# A nanobody against an archaeal UPF0033 domain-containing protein

The starting design was a 116-residue nanobody that sat against a helix and its preceding loop on an archaeal UPF0033 domain-containing protein. All structures and outcomes here were computed, so every statement about binding reflects calculation rather than experiment.

Target sequence: MSDTYKLECFGLVCPMPVAKTKKELQKMNSGDILIVKGDFGEAAENIKRYVEKHGGEIVKHKVEGDNYYLKIKKL

Starting nanobody: QVQLQESGGGLVQAGGSLRLSCAASGNPVSDYVMGWYRQAPGKEREFVAGINDDDTYYADSVKGRFTISRDNAKNTVYLQMNSLKPEDTAVYYCAAFSLDSVGGYWGQGTQVTVSS

Predicted complex (target, then binder):
Amino acid sequence: MSDTYKLECFGLVCPMPVAKTKKELQKMNSGDILIVKGDFGEAAENIKRYVEKHGGEIVKHKVEGDNYYLKIKKL
Amino acid sequence: QVQLQESGGGLVQAGGSLRLSCAASGNPVSDYVMGWYRQAPGKEREFVAGINDDDTYYADSVKGRFTISRDNAKNTVYLQMNSLKPEDTAVYYCAAFSLDSVGGYWGQGTQVTVSS
Repeated sequence: MSDTYKLECFGLVCPMPVAKTKKELQKMNSGDILIVKGDFGEAAENIKRYVEKHGGEIVKHKVEGDNYYLKIKKL
Repeated sequence: QVQLQESGGGLVQAGGSLRLSCAASGNPVSDYVMGWYRQAPGKEREFVAGINDDDTYYADSVKGRFTISRDNAKNTVYLQMNSLKPEDTAVYYCAAFSLDSVGGYWGQGTQVTVSS
């Protein structure tokens, strides 16, 4: 029933990771999952703030060095 | 292709204000994710502020002091810089990115110097 989408943001400068996350969430339905990975840790915080204000929930947030993994549920 | 030209830089005292302009030609700024970036001597270029549609984004170091805005009729993006600090001294660049690409279109930069 719910779908899982993936977005990789390696090598992207801000604000492109959050801009791409916004675009993906616009395609998705309530209950769908978006997994976002990247290599610039500041982008992860920007994505988290955007998602929490715009109808999403951060289900999982892992950071290892500058690399990040976000699992986002569209509400 | 979009071409970008920054203006409005200069010398300003700490605590002062400047407004930078990024005039675009070739394509509308509304077709892009627009951003301001800066590079101080000997440092890497860092993100300052961005705008995508009506959503704005800021580096933590400038939140509450800098405001990005866009005027589609003038095809121009602005950076209002208030409460300037010496550490804001840098060359400021405007850039335009499409969501379909990794690279972007960059201006030539405008120098901002904040004296103590």

Numbering runs sequentially along each chain, without an antibody scheme. The nanobody's framework residues Y37 and F47, with V33 of CDR1 and F97 of CDR3, gathered around the target's hydrophobic V13 to M16 stretch. In CDR2, Y57 lay on target P15 and V18, while D53 and D55 formed salt bridges with target K22. In CDR3, L99 rested along the helix and D100 paired with target K23.

## CDR2 and CDR3 along the helix

The first mutant, D55N, was predicted to bind worse than the start. D55 had both leaned on target K22 and paired with its charge, and with asparagine there the nanobody could not be placed reliably. The two side chains are nearly the same size, which points to the lost charge as the cause.

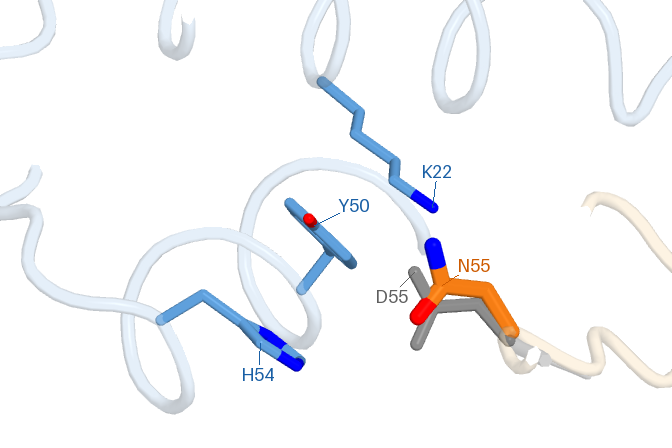
D55N is laid onto the starting pose near target K22, Y50 and H54, with the old side chain gray, the new one orange and target residues blue. Here and below, any dashes link polar atoms that lie close in one sampled model; the text counts only contacts that most of the models share.

Y57T, also made on the starting design, was predicted to be strongly deleterious. The tyrosine had covered target P15 and V18, whereas the mutant had no convincing pose. A short, branched threonine probably left that hydrophobic patch uncovered.

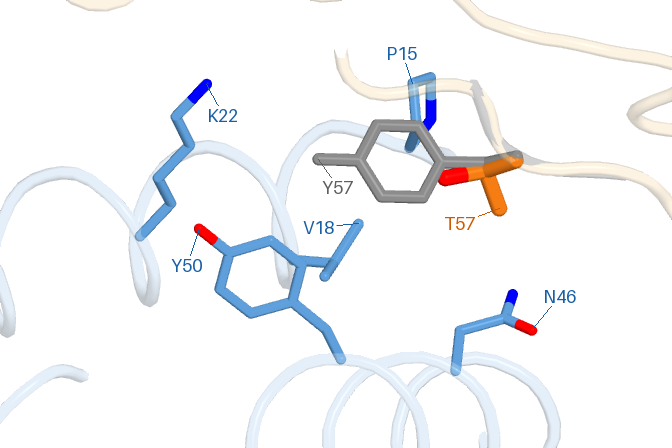
Y57T is overlaid on the starting pose beside target P15, V18 and N46.

With N52Y, Y57L and L99F together, the modelled interface improved, and this mutant became the current lead. N52 had only grazed target A19 and K22, but Y52 packed against both and reached P15 and V18 too. L57 kept target P15 and exchanged V18 for N46. F99 added target M16 to the leucine's contacts with A19, K20 and K23, and the binder's D53 settled against target K22. Broader coverage of the helix plausibly helped, though no single mutation could take the credit.

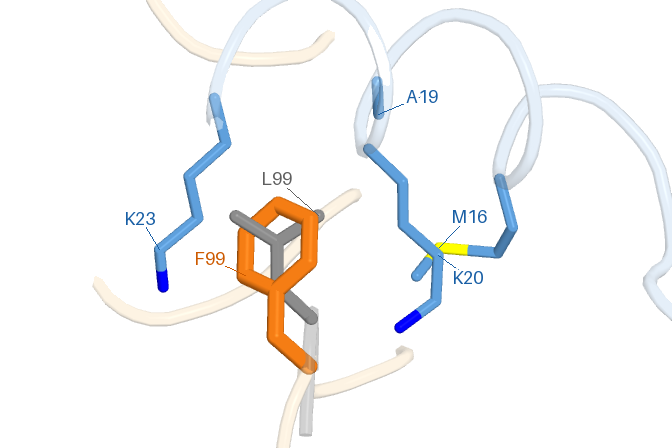
L99F is shown against target M16, A19, K20 and K23.

## The edge of CDR3

D100N was predicted to be beneficial and was carried forward. In the current lead, D100 no longer held its original salt bridge, and neither it nor N100 had a steady partner on the target. Elsewhere, the binder's Y37 gained packing on target V13, while D53 stopped packing on target K22. These contacts did not clearly explain the gain.

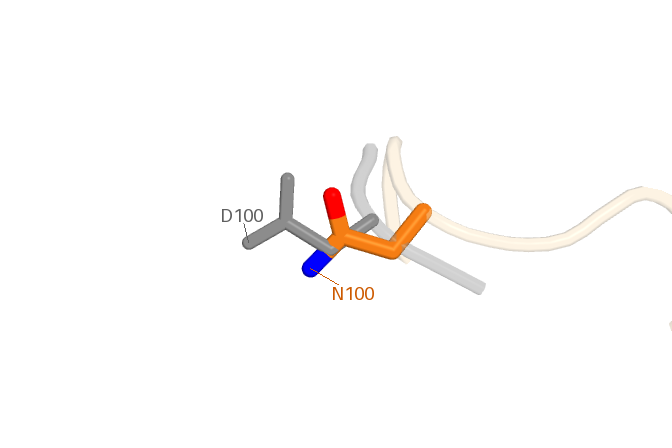
D100N is shown with no target residue near enough to draw.

## Around target P15

The G50N mutant was predicted to bind far worse. The binder's G50 had just brushed target P15, and asparagine left the complex without a dependable pose. There was probably too little room for a side chain so close to the proline ring.

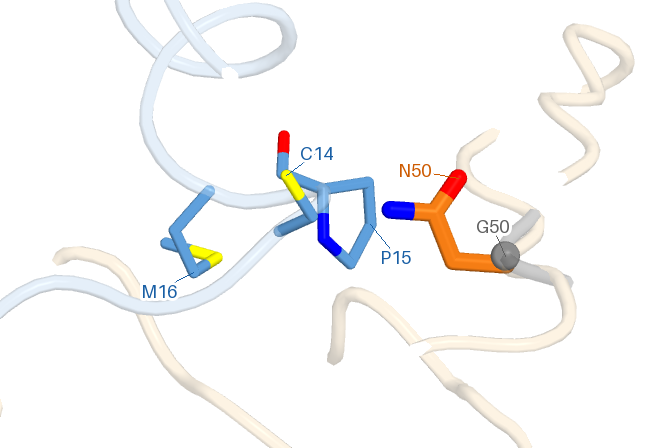
G50N is laid onto the current lead's pose near target C14, P15 and M16.

L57Y restored the original tyrosine, and the modelled interface deteriorated sharply. Where leucine had touched target P15 and N46, Y57 returned to P15 and V18, and the binder's Y52 lost those same two contacts. Y37 also came off target V13. The two CDR2 tyrosines seemed to compete for one patch, so a residue that had served the starting design fitted poorly once Y52 was present.

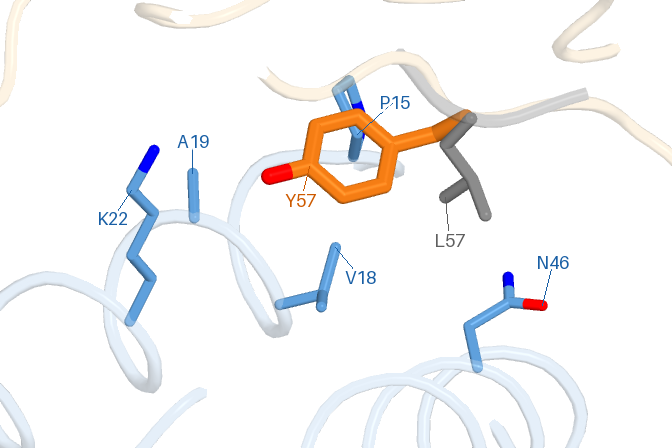
L57Y is shown with target P15, V18, A19, K22 and N46.

## The helix face around target K22

The combination of D55T, L57M and F99I was predicted to be strongly deleterious. T55 replaced the salt bridge to target K22 with a hydrogen bond and reached target Y50, while the binder's D54 took up the lysine. M57 moved from target N46 to V18, and I99 lacked the phenylalanine's contact with target M16. Again Y52 lost target P15 and V18, and Y37 lost target V13. That resemblance to L57Y suggested crowding by methionine, although the three effects were not separated.

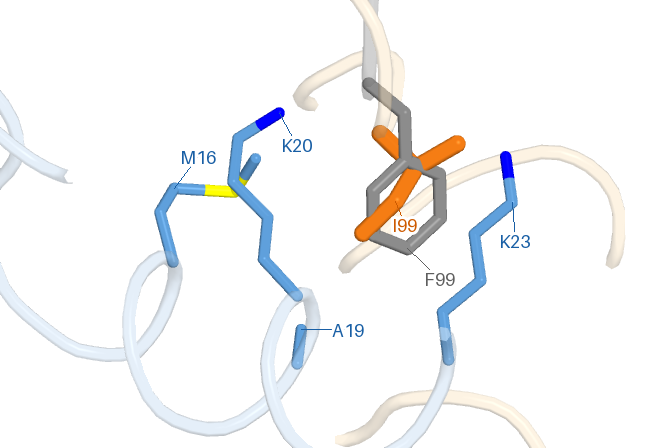
F99I, one of the three mutations, is shown with target M16, A19, K20 and K23.

A mutant carrying D53E, D55E and S98Y was predicted to bind much worse. Both glutamates kept their salt bridges to target K22, E53 added one to target K23, and E55 reached target Y50. The binder's D54 also paired with K22. Y98, like the serine, hardly met target M16, and neighbouring F99 lost its packing there. The cause was uncertain, but extra salt bridges did not ensure a better prediction, perhaps because exposed charges are already well satisfied by water.

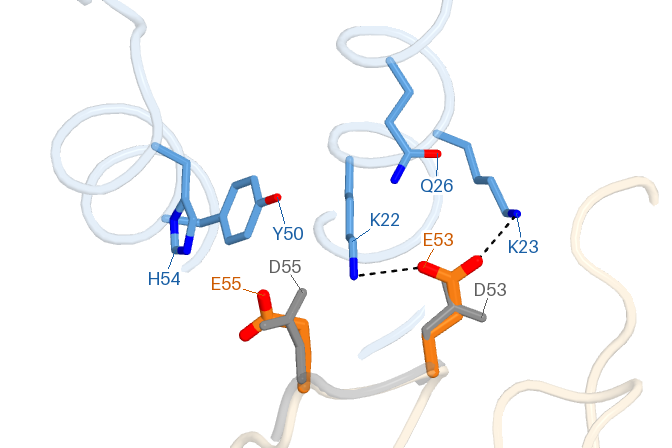
D53E and D55E are shown near target K22, K23, Q26, Y50 and H54.

When Y52G, D53H and D55E were combined, the modelled interface deteriorated severely. The mutations removed the ring that spanned the helix and altered both aspartates paired with target K22. No reliable pose remained from which to apportion the damage.

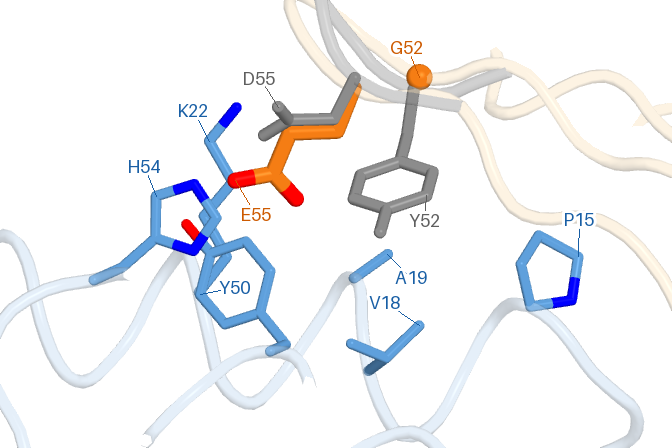
Y52G and D55E are overlaid on the current lead's pose near target P15, V18, A19 and K22.

Y52G alone was predicted to be strongly deleterious as well. Even with both aspartates intact, the nanobody found no well-defined position once the ring's contacts with target P15, V18, A19 and K22 were removed. This argued that Y52 was an anchor, and that its loss could have sufficed to explain the preceding mutant.

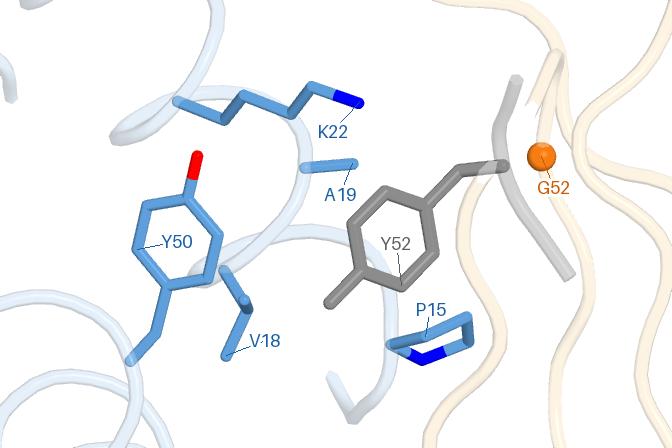
Y52G is shown with target P15, V18, A19, K22 and Y50.

On its own, F99I was predicted to be neutral, and the current lead kept phenylalanine. Isoleucine gave up target M16 but still packed on A19, K20 and K23 and kept the backbone hydrogen bond to K20. An aliphatic side chain apparently suited the alanine and the lysines' hydrocarbon stems about as well as a ring. The earlier loss with D55T, L57M and F99I therefore more likely involved the CDR2 mutations.

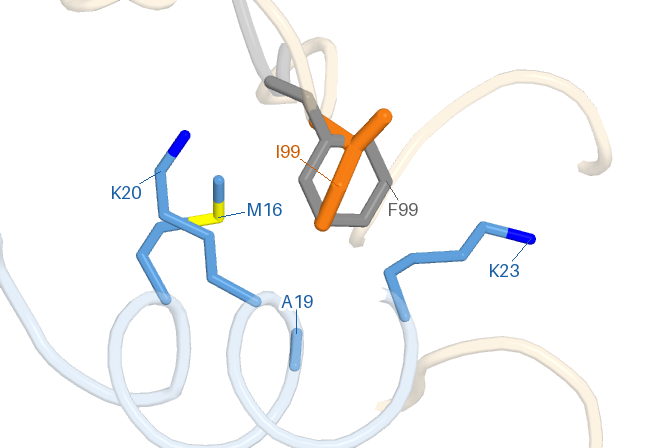
The single mutation F99I is shown against target M16, A19, K20 and K23.

The D53G mutant was predicted to bind better and became the current lead. Glycine gave up a salt bridge and scarcely touched target K22, but the backbone of the binder's Y52 gained a hydrogen bond to that lysine, while D55 still supplied a countercharge. The flexibility of glycine may have let CDR2 present its backbone more favorably, and removing one of three consecutive aspartates may have eased repulsion within the loop.

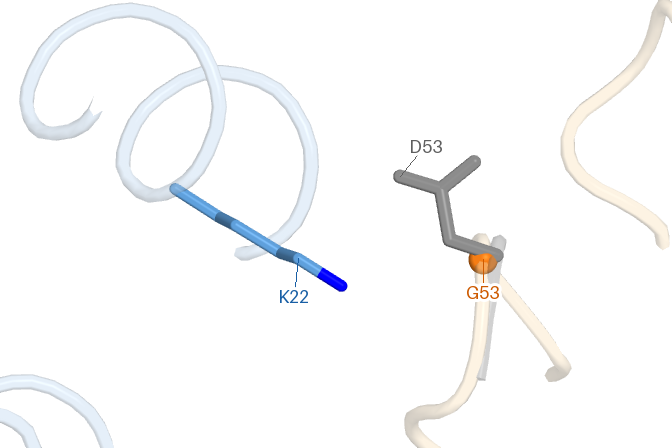
D53G is shown beside target K22.

Together, Y52E, D55E and F99L were predicted to be highly deleterious. The mutant had no trustworthy pose, so its contacts could not be read. Placing a charge where Y52 had covered target P15, V18 and A19 was the likeliest problem. Lengthening the acid at target K22 or removing the ring from target M16 could also have contributed.

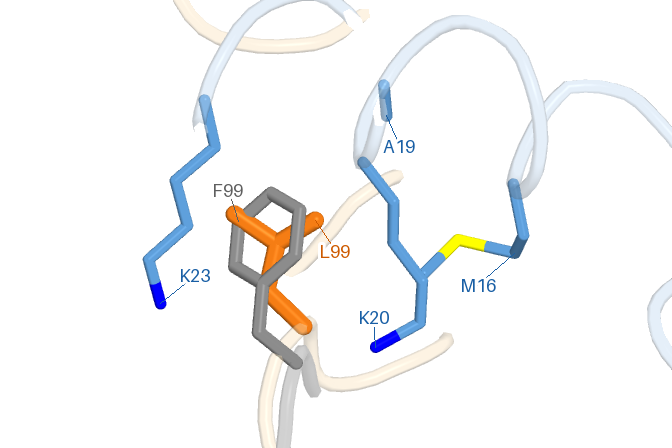
F99L is shown with target M16, A19, K20 and K23.

The modelled interface deteriorated markedly with Y52P. Proline kept target V18 and A19 and the backbone hydrogen bond to K22, but no longer packed on P15 or K22. Its small ring presumably could not span the surface that tyrosine had covered, and the hydrogen bond did not make up for that.

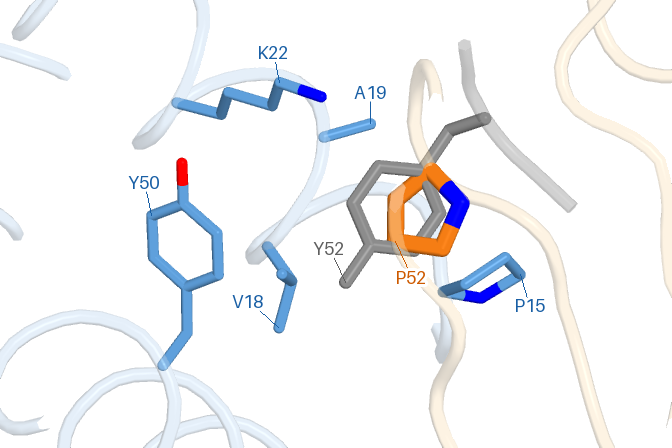
Y52P is shown against target P15, V18, A19 and K22.

The triple mutant D55S, S98V and F99G was predicted to bind far worse. S55 offered target K22 a hydrogen bond in place of a salt bridge, with the binder's D54 again pairing with the lysine. V98 lost the serine's faint touch on target M16. G99 retained the backbone hydrogen bond to target K20 but shed all the phenylalanine's packing. Both the bared helix and the missing charge at position 55 were plausible causes.

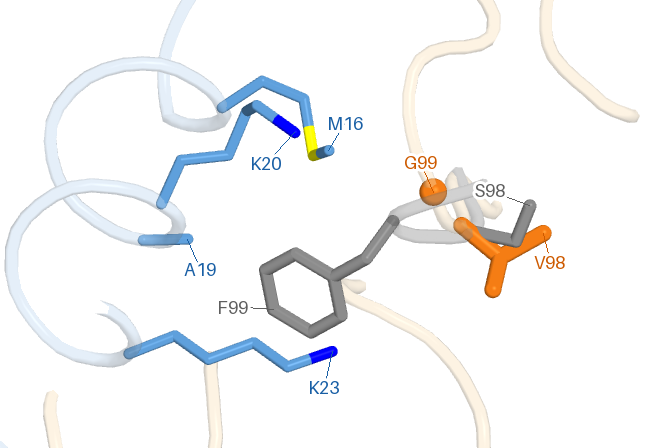
F99G and S98V are shown near target M16, A19, K20 and K23.

## CDR2 beside target P15 and V18

G50M was predicted to be strongly deleterious. As with asparagine, replacing the glycine that skimmed target P15 left no credible pose. A polar and a hydrophobic side chain had now fared alike, suggesting that the constraint was space.

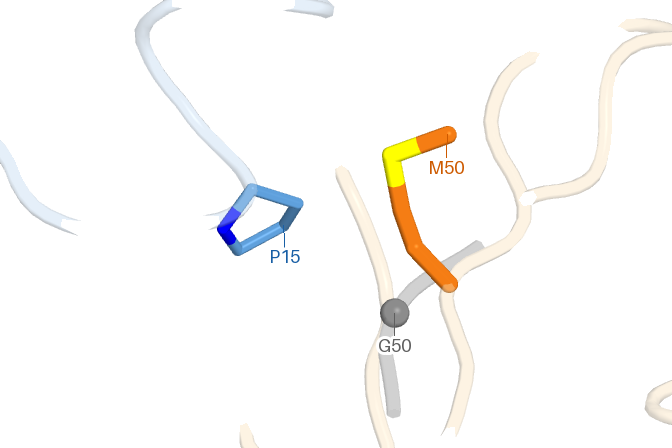
G50M is laid onto the current lead's pose next to target P15.

L57Y, this time with G53 in place, was again predicted to bind much worse. Tyrosine exchanged target N46 for V18, and the binder's Y52 once more lost target P15 and V18. New packing of D55 on target K22 and a salt bridge from D60 to target R49 did not compensate, which supported the idea of two competing rings.

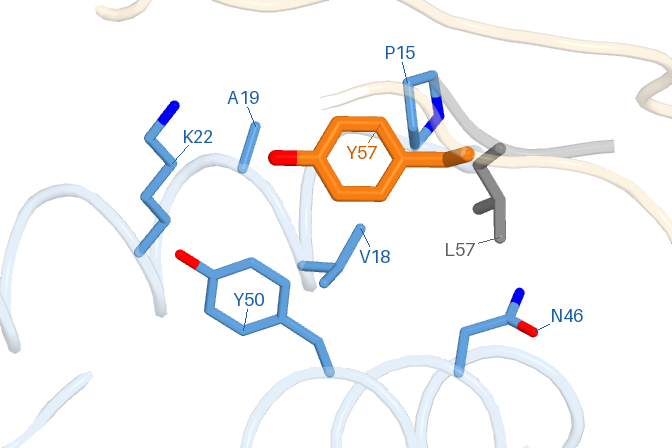
L57Y is shown with target P15, V18, A19, K22, N46 and Y50.

## The whole interface

The best design carried N52Y, D53G, Y57L, L99F and D100N. It was predicted to bind far better than the start, and its interface was modelled with confidence.

Final nanobody: QVQLQESGGGLVQAGGSLRLSCAASGNPVSDYVMGWYRQAPGKEREFVAGIYGDDTLYADSVKGRFTISRDNAKNTVYLQMNSLKPEDTAVYYCAAFSFNSVGGYWGQGTQVTVSS

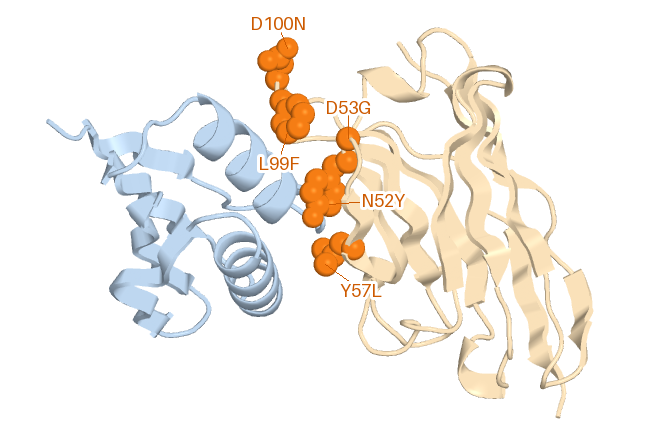
The final complex is shown with the target pale blue, the binder pale orange and the side chains that differ from the start as orange spheres.

The predictions favored hydrophobic cover over the target's loop and the start of its helix. The binder's V33, Y37, F47 and F97 supplied this around target V13 to M16, with Y37 also hydrogen bonding to the backbone of target C14, though none of the four was mutated. Along the helix, the preferred arrangement was a tyrosine at binder position 52 spanning target P15 to K22, a compact leucine at 57 beside it, and a sizeable hydrophobic residue at 99, where phenylalanine and isoleucine did about equally well.

Target K22 was best served in the models by an aspartate at binder position 55 and a backbone hydrogen bond from Y52, with glycine at 53. Asparagine was preferred to aspartate at 100, for unclear reasons. The predictions argued against adding a side chain at 50, shrinking Y52, neutralizing D55, or placing a tyrosine at 57 when Y52 already covered the same patch.